Side-chain changes in a minibinder against RNA 2',3'-cyclic phosphodiesterase

The starting design is a 74-residue helical minibinder modelled against the RNA 2',3'-cyclic phosphodiesterase of Candidatus Dojkabacteria. All structures here are predictions, and the outcomes are computed from them, not measured.

Target sequence: MITATTLHRAFIAILPDDKTRAFLRDSIRVFNKEARNFRFVNVDQLHITLEFLGDSVSSESITAITQELSSHKGNFPKPSIGLTELRLGFPGQTMPNVLFWNLSGGQKLKDLTRYIHEEIVDLQLTDVKRHKDHAKLIHHITIGRAKRSISRAHARSVKEIIKGHSFGELPVFTPEVFSIIASELTPKGPVYKTLEEITL

Starting design: MSFDDDDFDYTFEEIVEIIKTLYRYGDPDDGYYYLLRAVSKLSEEDFEKLLEKMKDYLSEETIKFLRELLRRRR

Predicted complex (target, then binder):
């Protein structure tokens, strides 16, 4: 059988469980009056990125990655992941443009991320484009992005909404899988397709 | 690709920082979305400078695609 070669924009991610997803949807609704200035993430697309594989990854490379990672099925670090802090903008950013939840996953989440990265690097796949800054990845869940620049006054207003809202008990979950996901960028935003799930 | 809802009011330095920050911290789909927006708005000279700054993050295929988009907007 001849397999058609397809090039994927692909990443590896953990998806929130149903309880955490529902919480995230509610947290987005806190900012309904900001919809003019933010494009909010579709609830079905909420995720925690562990590794970006590149924007032109072959099906053959996806298969190799899947086989390698699946060979460790059940033997990965299994983190407990909790939401911690809703923030506007990443550290050191002079023009904040992303509304996101920071996470606690401790050393196990860092170890899982590093282990996945190292296993993929060892495959020496030439079509996997490595981030030179992979070690600087921040585990987070983006819930919205700015449609336009945000003035200092407006950024303060958004931060006051965050500070003034009681989110209650923040969810914690322990993922059972991580996923290899293809991203197709369209005029309305990305469309995601799960290529593989791998048991932790 | 249509971006009618989104204003592009960033300086060159601001858009470079936004895109690199998103790729660095693990949000490359949003980074690429801003990159596509920049194709329609930056001068050819500034967009080529942006591509040079992004070479470590983008495939050659993607760079060729973005250059074609830039060429066709004229």
């Amino acid at each position: 059988m001849i397999t058609a070669t397809t090039l994927h924009r692909a990443f590896i991610a953990i998806l929130p469980d149903d309880k955490t997803r529902a919480f995230l949807r509610d947290s987005i609704r806190v900012f309904n009056k900001e919809a003019r200035n933010f494009r909010f993430v579709n609830v079905d697309q909420l995720h925690i990125t562990l590794e970006f594989l590149g924007d032109s990854v072959s099906s053959e490379s996806i298969t190799a990655i899947t086989q390698e990672l699946s060979s460790h099925k059940g033997n990965f670090p299994k983190p407990s992941i909790g939401l911690t802090e809703l923030r506007l903008g990443f550290p050191g950013q002079t023009m904040p443009n992303v509304l996101f939840w920071n996470l606690s996953g401790g050393q196990k989440l860092k170890d899982l991320t590093r282990y996945i990265h190292e296993e993929i690097v060892d495959l020496q796949l030439t079509d996997v484009k490595r981030h030179k800054d992979h070690a600087k990845l921040i585990h987070h869940i983006t819930i919205g992005r700015a449609k336009r620049s945000i003035s200092r006054a407006h950024a303060r207003s958004v931060k006051e909404i965050i500070k003034g809202h009681s989110f209650g008990e923040l969810p914690v979950f322990t993922p059972e899988v991580f996923s290899i996901i293809a991203s197709e960028l369209t005029p309305k935003g990305p469309v995601y397709k799960t290529l593989e799930e791998i048991t932790l | 690709m249509s971006f009618d809802d989104d204003d592009f009011d960033y300086t060159f330095e601001e858009i470079v920082e936004i895109i690199k920050t998103l790729y660095r911290y693990g949000d490359p789909d949003d980074g690429y979305y801003y990159l596509l927006r920049a194709v329609s708005k930056l001068s050819e000279e500034d967009f080529e400078k942006l591509l040079e700054k992004m070479k470590d993050y983008l495939s050659e295929e993607t760079i060729k695609f973005l250059r074609e988009l830039l060429r066709r907007r004229r």

The binder's acidic N-terminal loop runs along the target's K147 to S149. Helix 1 lies against target F90, M95 and their neighbours, helix 2 brings aspartates to target R9 and R145, and the end of helix 3 and the loop beyond reach target H131 and D55. Each trial is compared with the baseline, the best design so far, initially this one.

Trial 1, P28->R + D30->W + Y34->R, is a large predicted loss. In the baseline, P28 rests on target F52, D30 pairs with target R145, and Y34 hydrogen-bonds to the target backbone at A146. The variant cannot be placed with confidence, so crowding and added positive charge near the target's arginines are only plausible causes.

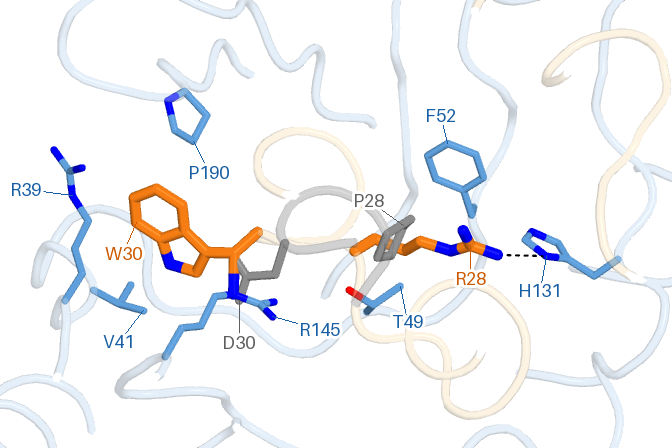
D30->W and P28->R near target F52 and R145, with old side chains gray, new ones orange and target residues blue. In every panel, a dashed line is a polar contact in that particular model; the description keeps to bonds found in a majority of the models.

Trial 2, D6->L + Y57->S + L58->I, is disfavored by the calculation. L6 still lies against target K147 but cannot form the salt bridge to R39. Serine at 57 only grazes target H131 and gives up the hydrogen bond to D133, while I58 makes no lasting contact.

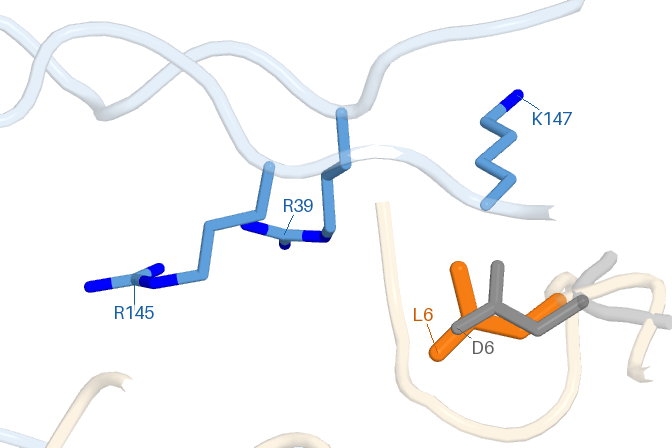
D6->L with target R39, R145 and K147.

In trial 3, F8->I + D27->E is computed to be unfavorable. The longer E27 gains a hydrogen bond to target H140, and I8 brushes K147. However, the binder's D6 and D7 lose contacts with target K147 and R148, so the rearranged loop may outweigh the new bond.

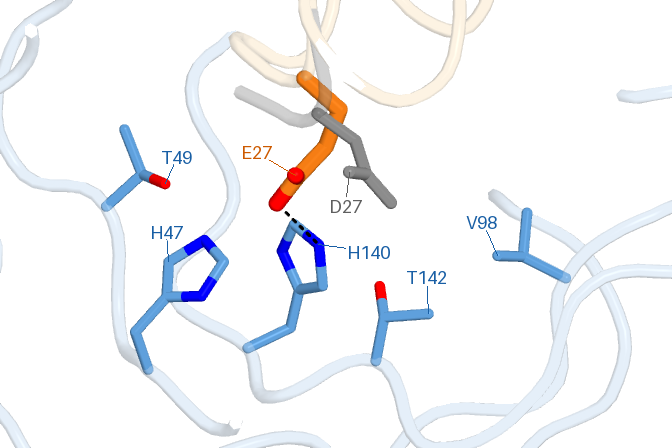
D27->E among target T49, V98, H140 and T142.

Trial 4, S2->K + D5->F, is predicted to destabilize the complex. Position 2 has no stable contact either way. F5 loses the backbone hydrogen bond that D5 made to target R148 and merely skims R39. Both changes make the loop less negative, which may suit this basic surface poorly.

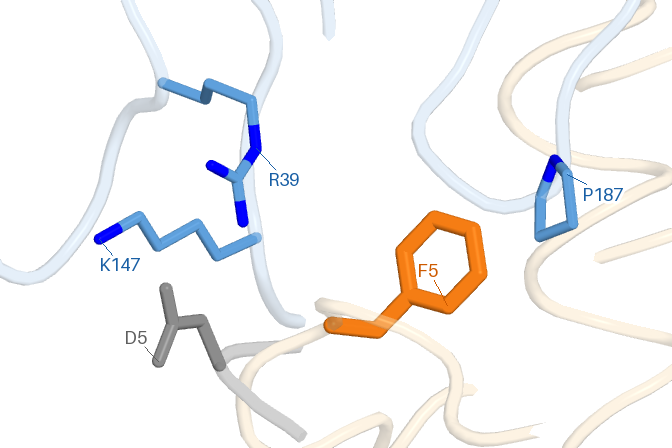
D5->F with target R39, K147 and P187.

Trial 5, E14->D + L22->I + Y34->N, brings a predicted loss. The shorter D14 hardly reaches target M95, I22 keeps target F90 but loses V98, and N34 drops the bond to the target's A146 backbone. Each change thins the interface, and their shares cannot be separated.

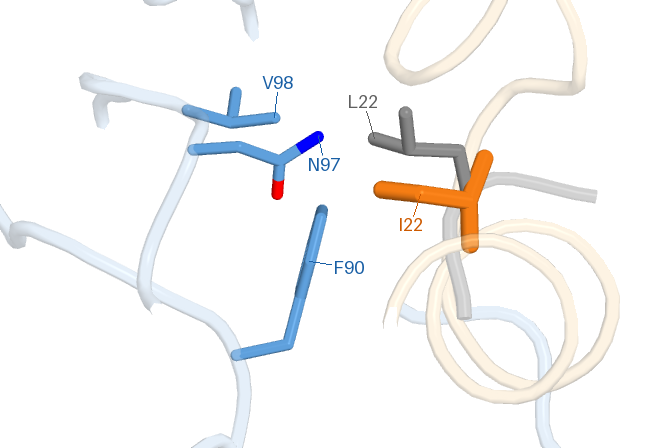
L22->I beside target F90, N97 and V98.

The calculation disfavors trial 6, Y10->M + R24->E + L58->S. M10 lies on target R148 but lacks the tyrosine's hydrogen bonds to the backbone there and its packing on M95. E24 removes a like-charge approach to target K136 yet forms no salt bridge, and S58 loses a marginal contact with target D55.

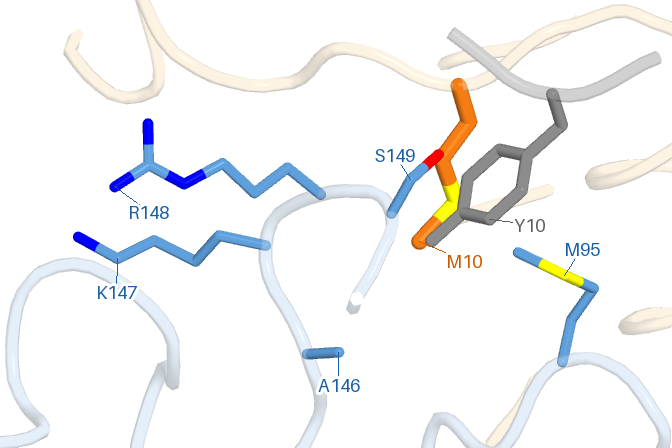
Y10->M with target M95, R148 and S149.

Trial 7, E17->R + D56->R, is predicted to be tolerated, with no clear difference, and the baseline stays. R17 abandons the hydrogen bond to target T94, and R56 replaces a salt bridge to target K132 with like charges close together. The contacts do not explain the lack of cost, though these pairings may contribute little.

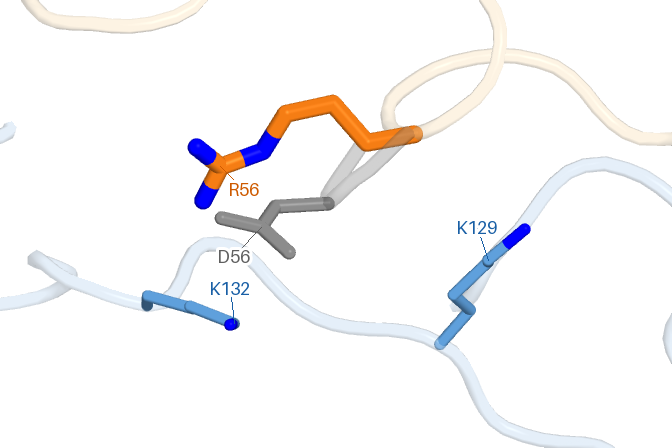
D56->R near target K129 and K132.

Trial 8, D27->T + Y33->D + Y34->Q, is predicted to be damaging. T27 settles against target H140, and Q34 preserves the bond to target A146. D33, however, loses the ring's packing on target R145 and G189, and the binder shifts. Losing that broad aromatic surface is a reasonable suspect.

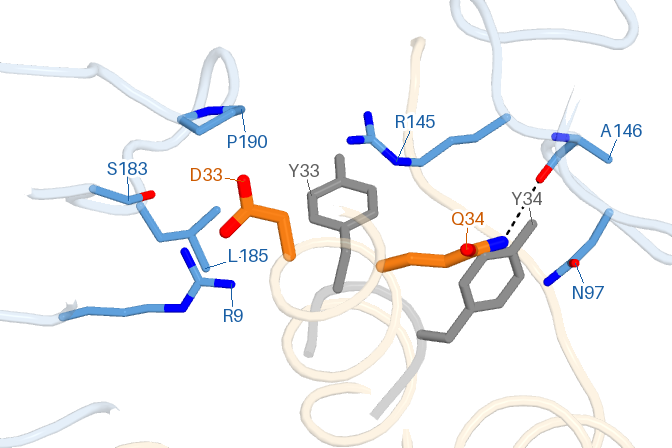
Y33->D and Y34->Q with target R145, A146, L185 and P190.

In trial 9, I18->R + Y25->H + Y57->F is strongly disfavored by the calculation. R18 moves from target N97 to M95. H25 gains backbone hydrogen bonds at target K136 and I138 but leaves F90, while F57 loses both the bond to target D133 and the packing on H131. The new polar contacts apparently cannot replace what is lost.

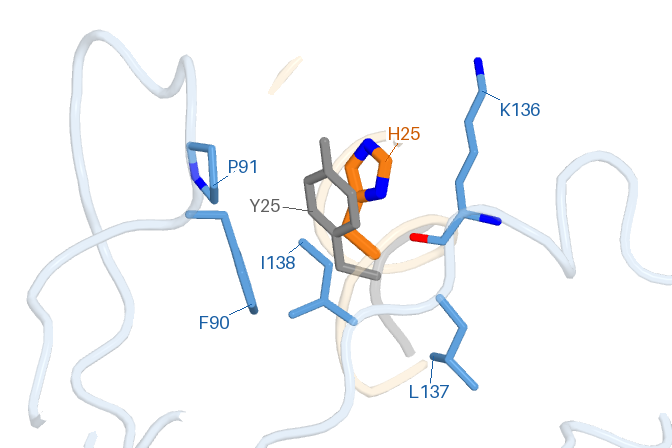
Y25->H with target F90, K136 and I138.

Trial 10, P28->S + D29->Y, is computed to be unfavorable. S28 keeps target F52 but loses the backbone bond to R9. Y29 packs against target R145, P190 and Y192 at the expense of the salt bridge to R9 and hydrogen bonds to S183 and Y192. This site seems to prefer a small carboxylate to a ring.

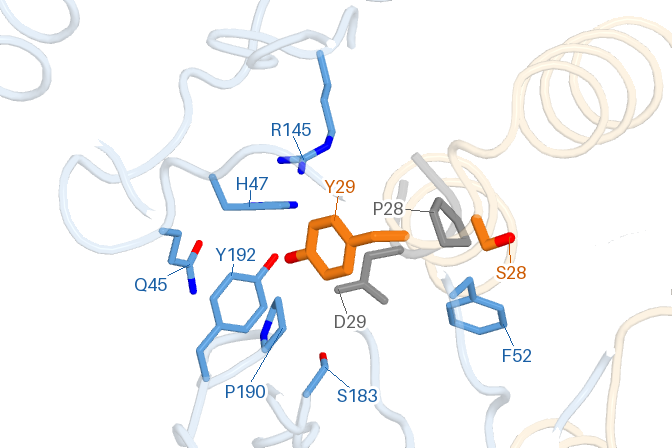
D29->Y and P28->S with target F52, S183, P190 and Y192.

Trial 11, I18->L + L58->V, makes no clear predicted difference and is not kept. Leucine meets target N97 as isoleucine did, and position 58 still only grazes target D55, as befits such conservative swaps.

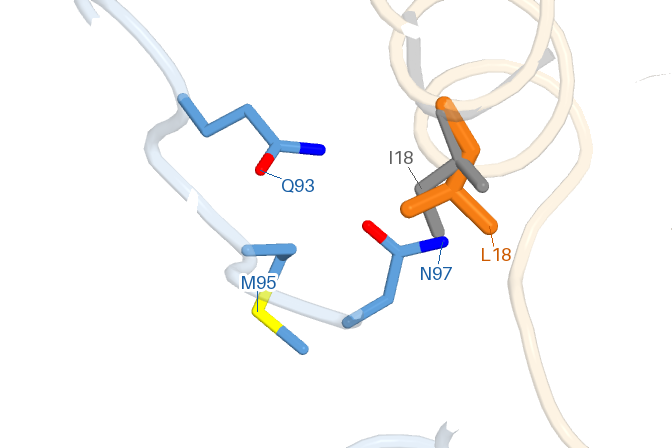
I18->L beside target Q93, M95 and N97.

Trial 12, D5->E + D7->F + Y23->V, gives a predicted loss. E5 loses the backbone bond to target R148. F7 still lies on that arginine, but without the salt bridge or the backbone bond to target K147. V23 no longer reaches target H131.

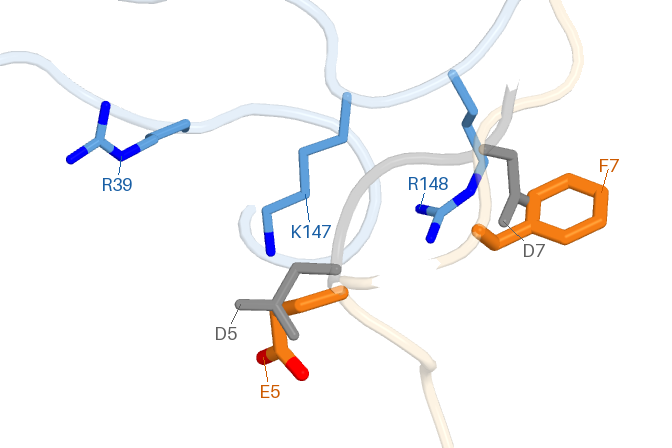
D7->F and D5->E with target R39, K147 and R148.

In trial 13, Y23->A + Y32->Q + L58->M is predicted to destabilize the complex. A23 trades ring packing on target H131 for a backbone hydrogen bond, Q32 keeps target L185 and adds R9, and M58 remains marginal. The cost may lie in the missing ring at 23 or in contacts shed by the binder's N-terminal loop.

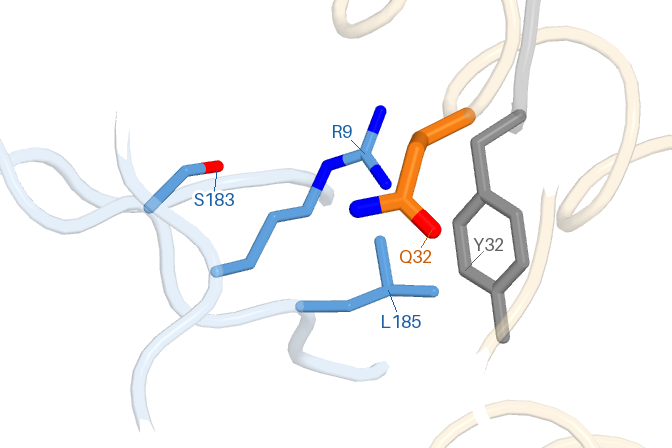
Y32->Q with target R9, S183 and L185.

Trial 14, D6->F + Y10->F + R24->L, is disfavored. F6 loses its hold on target R39 and K147, and L24 packs against target K136. F10 lies along target A146 to S149 but has no hydroxyl to bond to that backbone. As with methionine at 10, packing alone may be insufficient.

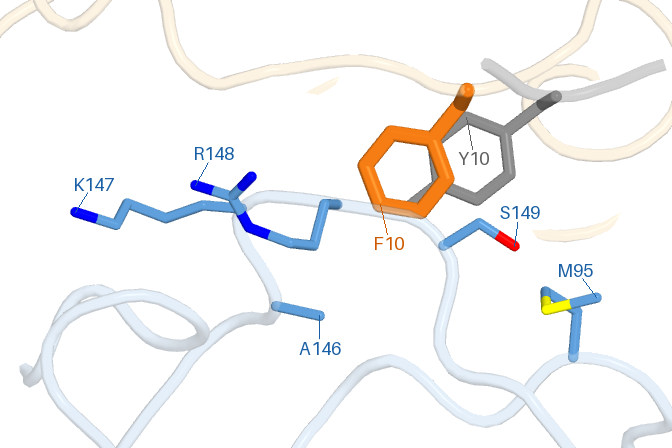
Y10->F with target M95 and A146 to S149.

Trial 15, D7->R + Y23->F + Y32->T, is computed to be roughly neutral, so the baseline stands. R7 puts like charge beside target R148, F23 only skims target H131, and T32 keeps target L185 while hydrogen-bonding to R9. That bond may offset the losses, or the binder's D7 salt bridge may simply matter little.

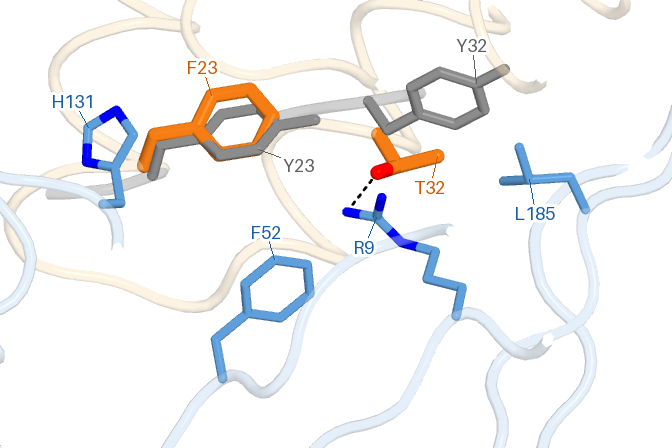
Y32->T and Y23->F with target R9, H131 and L185.

Trial 16, D4->P + I18->T, is a predicted gain and becomes the baseline. Position 4 has no lasting contact before or after, while the smaller T18 packs on target M95 instead of N97, which the binder's L22 now meets. The binder's D6 leaves target R39 and K147 to bond with S149, and Y10 bonds to the target's I150 backbone. Proline may restrain the loop, or threonine may let helix 1 settle; neither is tested alone.

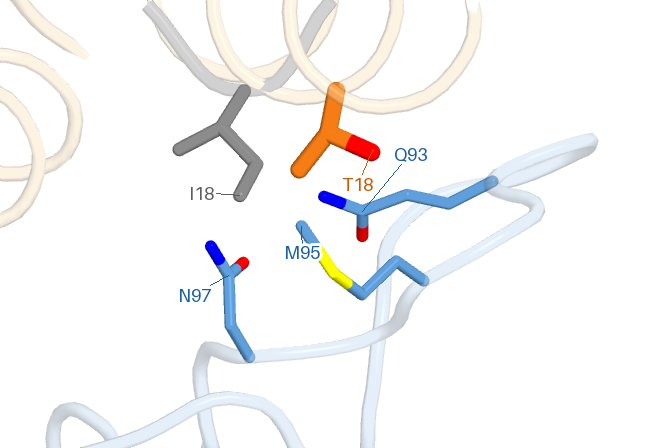
I18->T beside target Q93, M95 and N97.

Against this new baseline, trial 17, D9->N + P28->A + T62->G, is computed to be unfavorable. N9 gains a bond to the target's S149 backbone. A28 keeps target F52 and bonds to R9 through its backbone, but leaves H131. G62 has no hydroxyl for target D55, and the binder shifts. Replacing proline and introducing glycine could both loosen the interface.

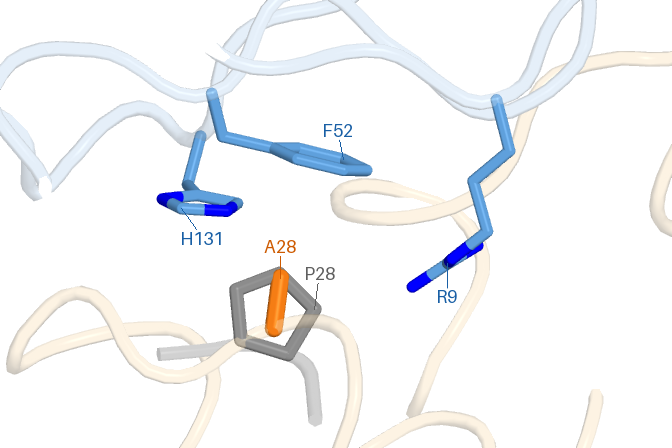
P28->A with target R9, F52 and H131.

Trial 18, D6->S + D27->E + D30->T, is favored by the calculation and is carried forward. S6 retains only a light touch on target S149. As the binder shifts, position 27 leaves target T49, and the glutamate packs on F90 and V98, hydrogen-bonds to H140 and T142, and pairs with R145. T30 keeps target V98 and exchanges its R145 salt bridge for a hydrogen bond. E27 thus takes over the roles of D30. Since the same glutamate accompanied a loss in trial 3, its value may depend on removing the neighbouring carboxylate.

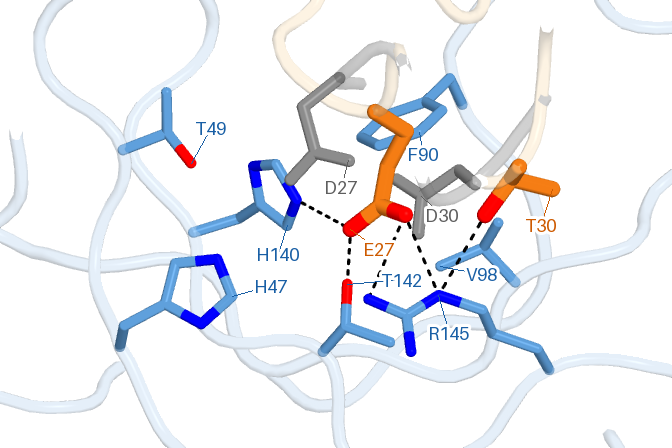
D27->E and D30->T with target F90, V98, H140, T142 and R145.

The best design overall carries D4->P + D6->S + I18->T + D27->E + D30->T. It shows a large predicted gain over the start, with a confidently modelled interface.

Final design: MSFPDSDFDYTFEEIVETIKTLYRYGEPDTGYYYLLRAVSKLSEEDFEKLLEKMKDYLSEETIKFLRELLRRRR

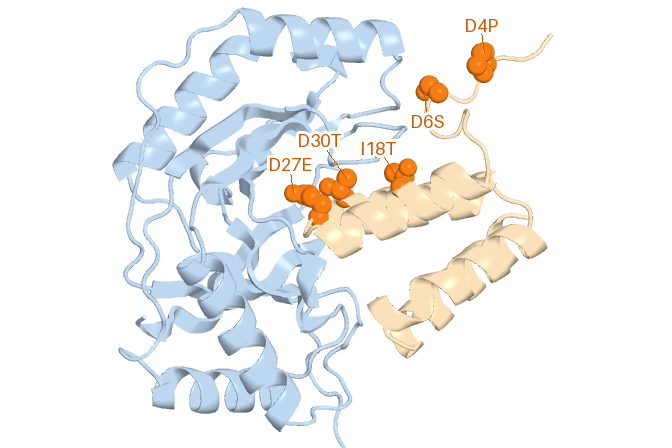
The final complex, with the target pale blue, the binder pale orange and the changed side chains as orange spheres.

The predictions favor a binder anchored by two carboxylates: glutamate at 27 reaching target H140, T142 and R145, and aspartate at 29 meeting target R9 and S183. Around these they favor proline at 28 on target F52 and a small polar residue at 30. Threonine at 18 against target M95, leucine at 22 and tyrosine at 25 on target F90, and tyrosine at 33 over target L185 to P190 supply the packing. At the edges, the favored design keeps Y10 on target M95, Y57 by target H131 and D133, and hydroxyls at 59 and 62 for target D55.

The N-terminal loop's contacts change readily, and its salt bridges appear dispensable. The calculations argue against bulky or positive residues at 28 to 30, arginine at 18, and stripping the rings from 23, 25 or 33. Because every trial combines changes, these preferences for individual positions remain inferences.